Client: My target is a tetratricopeptide domain-containing protein from Thioclava atlantica.

Target sequence: MYKRLWLATNQPGQLDMAIRHYRRGFEVRGDYYNGENLATCYDMRGALQSDPDEALFDRMSARKTRENIVANLERILGDPASAERSDMKWIHATLANCLFALGDSDTASHHEELFRALDPALWEIATFEQGREYALATGAAQKERRRDE

Starting minibinder, 94 residues: HDDVEELDEKFEKIIESLESSASSSSSSSGSSDVDSFLSSSLANALSLAKSFIEYIRKMKSPEAKIRLLKLFAKKLKRMIDEDISYAAQLAKSS

Predicted starting complex, target first:
Amino acid sequence: MYKRLWLATNQPGQLDMAIRHYRRGFEVRGDYYNGENLATCYDMRGALQSDPDEALFDRMSARKTRENIVANLERILGDPASAERSDMKWIHATLANCLFALGDSDTASHHEELFRALDPALWEIATFEQGREYALATGAAQKERRRDE
Amino acid sequence: HDDVEELDEKFEKIIESLESSASSSSSSSGSSDVDSFLSSSLANALSLAKSFIEYIRKMKSPEAKIRLLKLFAKKLKRMIDEDISYAAQLAKSS
């Protein structure tokens, strides 16, 4: 995940192609893997835009993508069949990081606690914490813009 | 002022067109991968369009409203055109 995103930030044309790729995947699957990558790519492209209107389009697109991920995963969690899923820790990890990026740290922290309670391996914790660092930076940057407006 | 109102009406018509297209995709010949993709693509575009219109309507500057409406409509249209082209490629490959 991060290696592809790192490469995409250095070449804006590749970032456009990454966005198309993840958008197509998310539109087909509605899954948190393609959704998270799409939202992050929108954030990265927005940060590279010199035109503030283009940056706004990308930021709003990233925000909507994260809202859609949250809605999809909350629907899954509301289904009693979800208790049998093998990916429950990643559903909670993804919810936490999307909500951190959206600025809802209280709800995000609740899902982080649930992720940690599901006994993740050390590499899974490291992966989640890398994502959280990015999500918190994204949320902080949005808060800074609203304060300056 | 009349230009701003005309652009707002054009955006509402775009939303109505997307809602109509999304309904048609949902009710066409059951779920194929292509039909599901188009339905999801149009639903996403509609959701984005609604968010953009809500943001733009709160702006104070008529010049900023016109500028953003033109840009965001162009970008949404480009996204929709890319998805339609991709769906056509999928249909030909199947």

Where does the binder sit?

Consultant: Its helices 2 and 3 cover a mostly helical site, where the target's hydrophobic L56, F57 and M60 are bordered by charged residues, including R20, R23, E27, D53, E54 and K64. Every structure is computed, and every effect comes from comparing predicted interfaces rather than from measurement.

Client: Does F52Q in the binder improve complementarity at the interface?

Consultant: Yes, predicted binding improves. Glutamine on helix 2 lies against the target's F57 and M60 as phenylalanine does, and binder L48 now reaches M60, perhaps because there is more room. This mutant becomes the parent sequence.

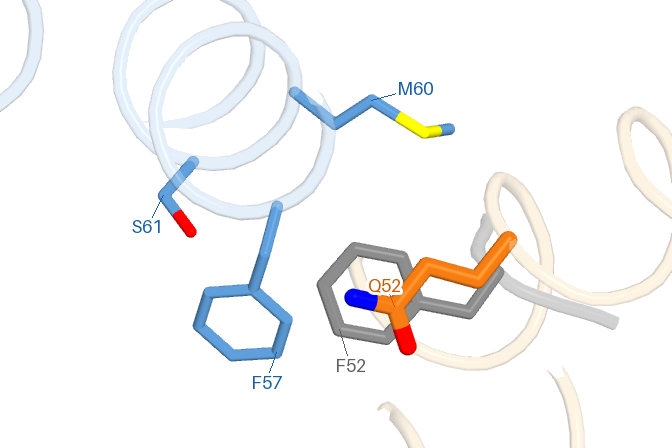
F52Q beside target F57, M60 and S61, with the old side chain gray, the new one orange and target residues blue. Here and below, any dashes link polar atoms that lie close in one sampled model; the text goes by what most predictions agree on, which may be fewer bonds.

Client: Would F72K bind weaker than the parent sequence, or stronger?

Consultant: Much weaker, the prediction says. On helix 3, F72 rests against the target's L56 and F57, whereas lysine keeps only F57. A charge probably suits this hydrophobic patch poorly.

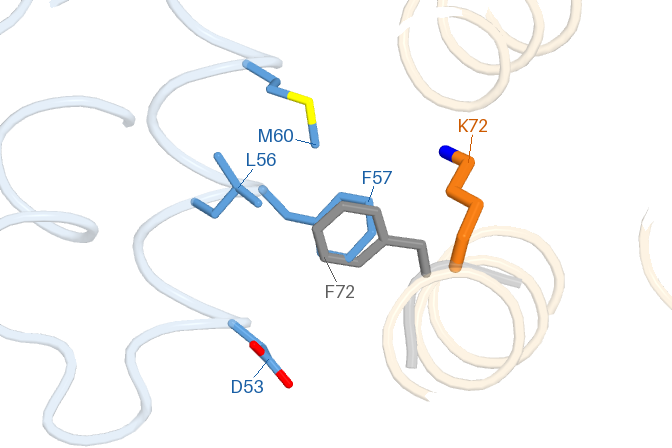
F72K with target D53, L56, F57 and M60.

Client: Is F72M an upgrade?

Consultant: No, it's a large predicted downgrade. Methionine makes no lasting target contact, and binder S51 loses its hydrogen bond to target K64. Hydrophobicity alone seems unable to replace the flat ring.

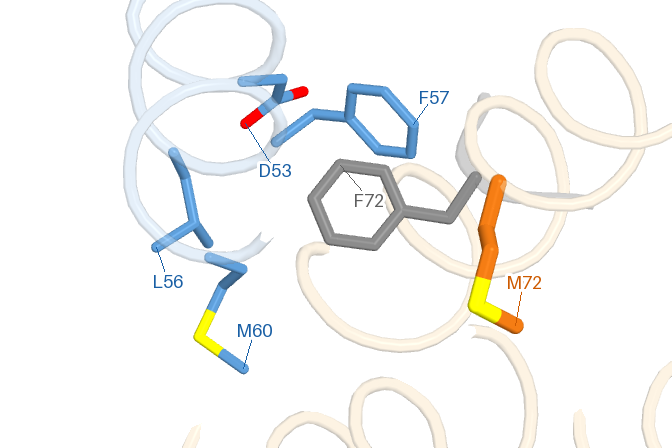
F72M with target D53, L56, F57 and M60.

Client: What verdict would you give K75Y?

Consultant: Unfavourable; modelled binding drops sharply. K75 on helix 3 lies along the target's E54 and F57 and forms a salt bridge with E54, despite target R45 nearby. Tyrosine cannot supply that charge, a plausible cause, but the mutant cannot be placed reliably.

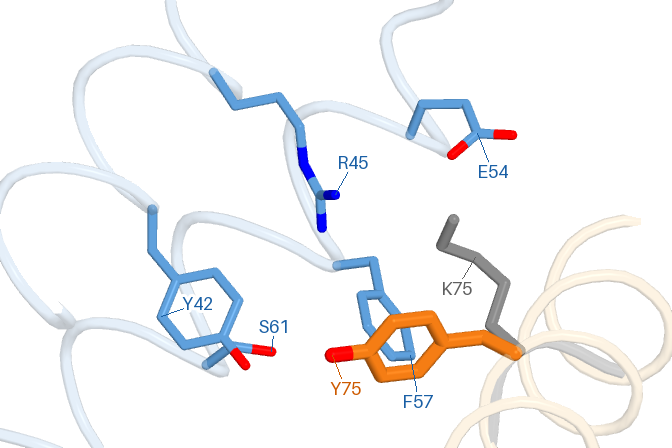
K75Y laid onto the parent's pose, near target R45, E54 and F57.

Client: Does Y86V improve the fit?

Consultant: No, predicted binding is about unchanged. Valine at this helix 3 position touches target R24 just as tyrosine does, so the ring appears dispensable.

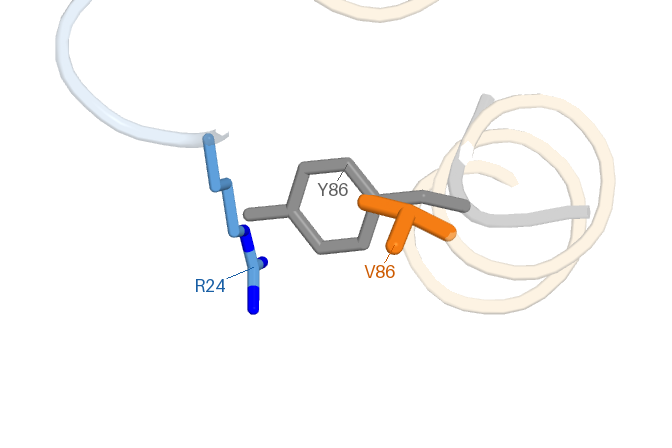
Y86V with target R24.

Client: Would Y86W bind weaker or stronger?

Consultant: Probably neither; the predictions are roughly equal. Tryptophan also leans on target R24 and finds no new partner with its extra bulk. The parent sequence keeps Y86.

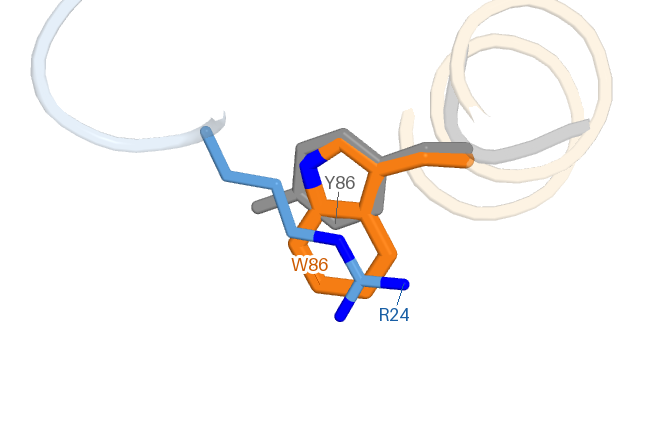
Y86W with target R24.

Client: Is S40I/F72W/E82L an upgrade over the parent sequence?

Consultant: No, it's a computed downgrade. On helix 2, I40 trades a hydrogen bond to target E27 for packing. On helix 3, W72 retains the target's L56 and F57, adding M60 and a hydrogen bond to the D53 backbone, while L82 gives up salt bridges to R20 and R23. The polar losses may outweigh the gains, but no substitution is isolated.

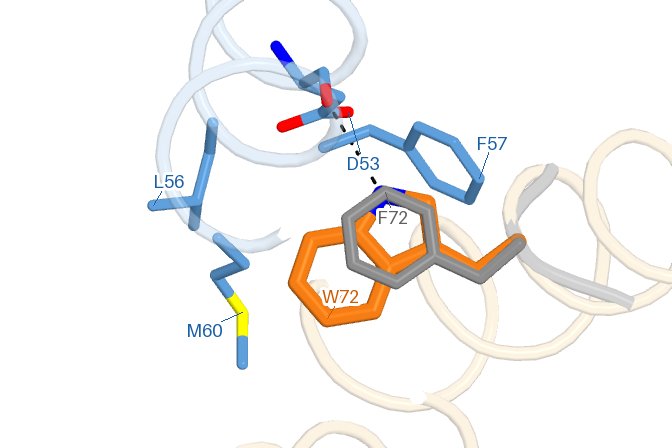
F72W with target D53, L56, F57 and M60.

Client: How would you judge L71V?

Consultant: Neutral; predicted binding is flat. The shorter side chain still meets the target's D53 and E54 from helix 3, suggesting that leucine's reach is unnecessary. L71 stays.

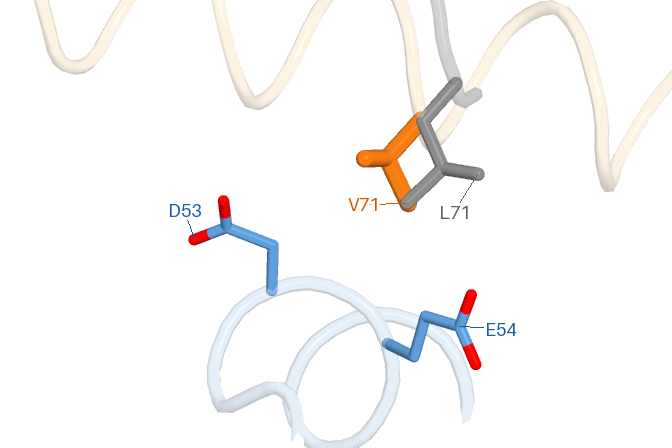
L71V with target D53 and E54.

Client: Does S51A/F72I/D83N improve complementarity?

Consultant: No, predicted binding worsens greatly. The substitutions remove the hydroxyl that bonds to target K64, the ring against L56 and F57, and the helix 3 charge that pairs with R23. Any could matter, and the mutant's placement is too uncertain to show new contacts.

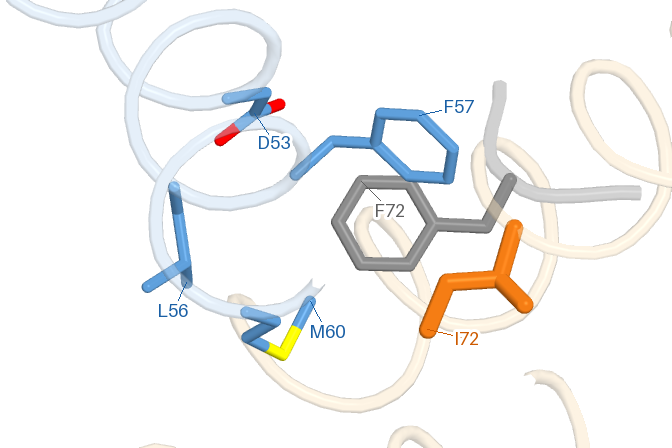
F72I with target D53, L56, F57 and M60.

Client: Would Y55N bind weaker than the parent sequence, or stronger?

Consultant: Far weaker, as modelled. From helix 2, Y55 spans the target's L56, M60 and E149, while asparagine reaches only M60. Binder S47 also loses its hydrogen bond to target K64. A small polar side chain probably covers too little of this surface.

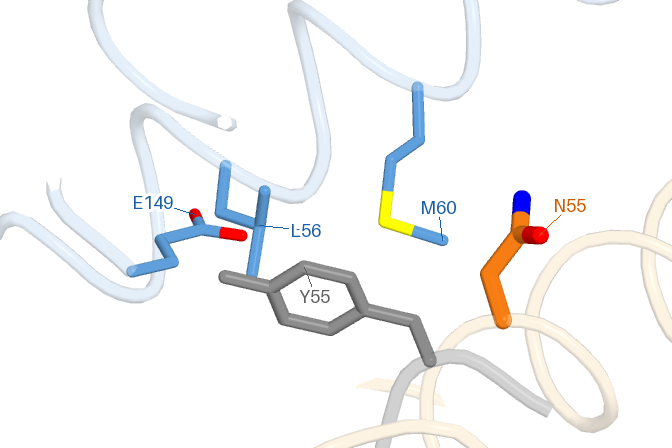
Y55N with target L56, M60 and E149.

Client: Is Q52Y an upgrade?

Consultant: No, it's a predicted downgrade. Tyrosine keeps the target's F57 and M60 and adds a hydrogen bond to S61, but binder L48 loses M60 and binder S51 loses its bond to K64. Since phenylalanine also trails glutamine, a ring here may hinder its neighbours.

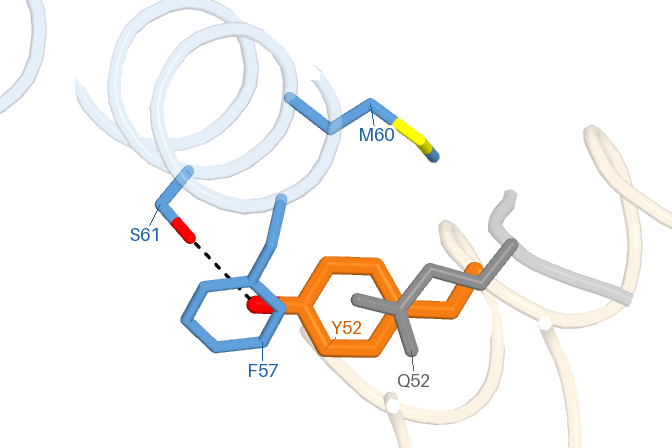
Q52Y with target F57, M60 and S61.

Client: What verdict would you give N44H/S51D/Q89E?

Consultant: Favourable; computed binding goes up. On helix 2, H44 keeps asparagine's hydrogen bond to target E27, loses the one to N68, and nestles against F26, E27 and N68. D51 turns a hydrogen bond with target K64 into a salt bridge, although target E67 is close. Position 89 on helix 3 has no stable contact before or after. The helix 2 changes look the likelier contributors, but the credit cannot be divided. All three enter the parent sequence.

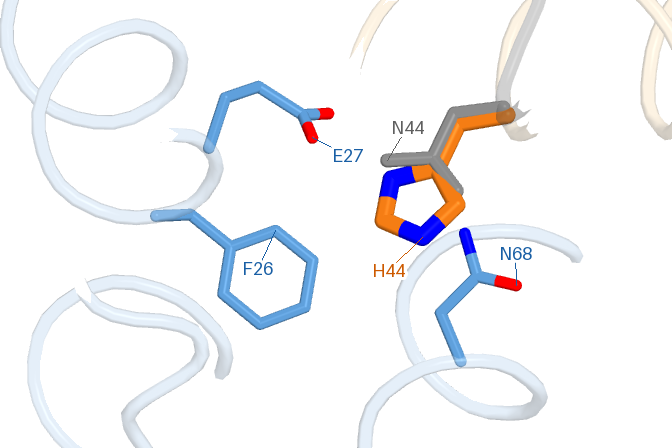
N44H with target F26, E27 and N68.

Client: Does L68E/K75F/E82Q improve the interface?

Consultant: No, expected binding is far worse, and no dependable bound arrangement emerges. In the parent sequence, L68 on helix 3 touches the target's D53 and L56, so glutamate there might be repelled by D53. The other substitutions remove charges that pair with target E54, R20 and R23.

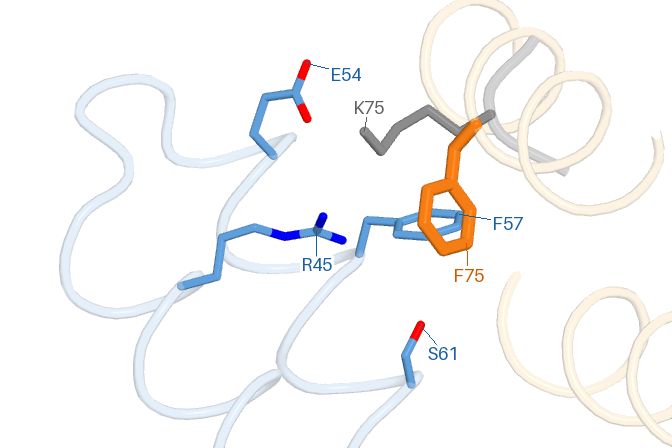
K75F laid onto the parent's pose, near target R45, E54 and F57.

Client: Would L48F/F72W/L76M bind weaker or stronger?

Consultant: Much weaker, by prediction. F48 adds the target's F57 and S61 to leucine's M60 and K64. W72 again adds M60 and the D53 backbone, and M76 on helix 3 presses on F57, which leucine only grazes. However, binder Q52 loses both F57 and M60, so the combined bulk may crowd the patch.

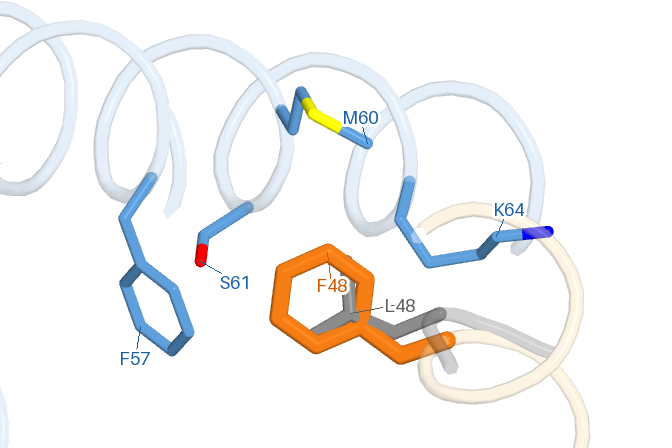
L48F with target F57, M60, S61 and K64.

Client: Is S41A an upgrade?

Consultant: No, it's a modelled downgrade. Both serine and alanine touch target E27 from helix 2, so the contacts don't explain the difference.

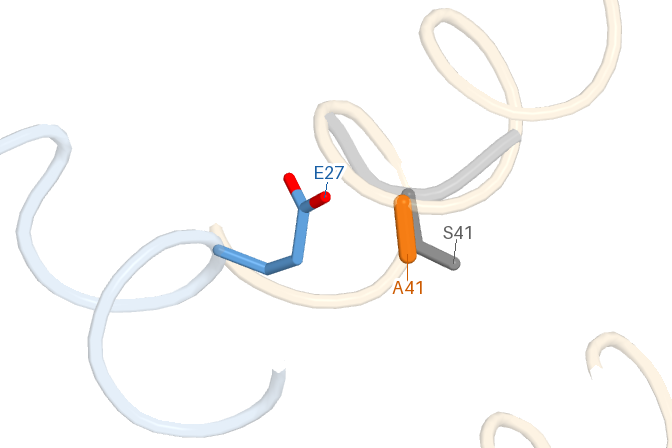
S41A with target E27.

Client: Which design comes out best overall?

Consultant: The one carrying N44H/S51D/F52Q/Q89E, which is predicted to bind far better than the start.

Its sequence: HDDVEELDEKFEKIIESLESSASSSSSSSGSSDVDSFLSSSLAHALSLAKDQIEYIRKMKSPEAKIRLLKLFAKKLKRMIDEDISYAAELAKSS

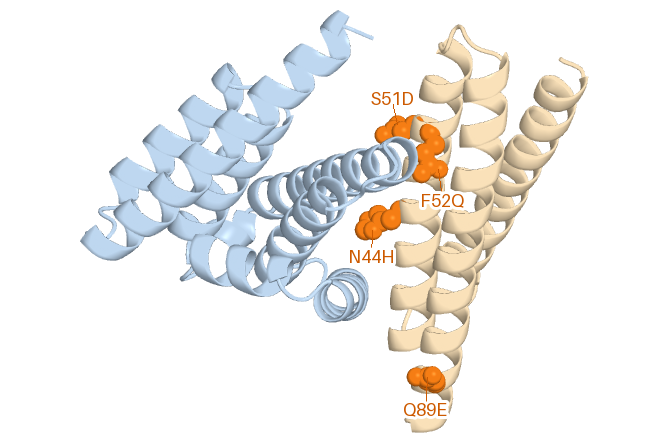
The final complex, with the target pale blue, the binder pale orange and the N44H/S51D/F52Q/Q89E side chains as orange spheres.

Client: What does this target want from a binder?

Consultant: The predictions favour aromatic F72 and Y55 over the target's L56, F57 and M60 patch, with leucine at 48 and glutamine at 52 alongside. Around that centre they favour complementary charges: binder K75 against target E54, E82 and D83 against the R20 and R23 region, and D51 against K64, together with H44 near E27. Of those, only K75 is tested alone. Serine is preferred to alanine at binder position 41, while 71 tolerates valine and 86 accepts valine or tryptophan.

They disfavour lysine or methionine at 72, asparagine at 55, and an aromatic ring at 52 or 75. Combinations that strip salt bridges or add bulk around the hydrophobic patch also fare poorly, even when they create new contacts.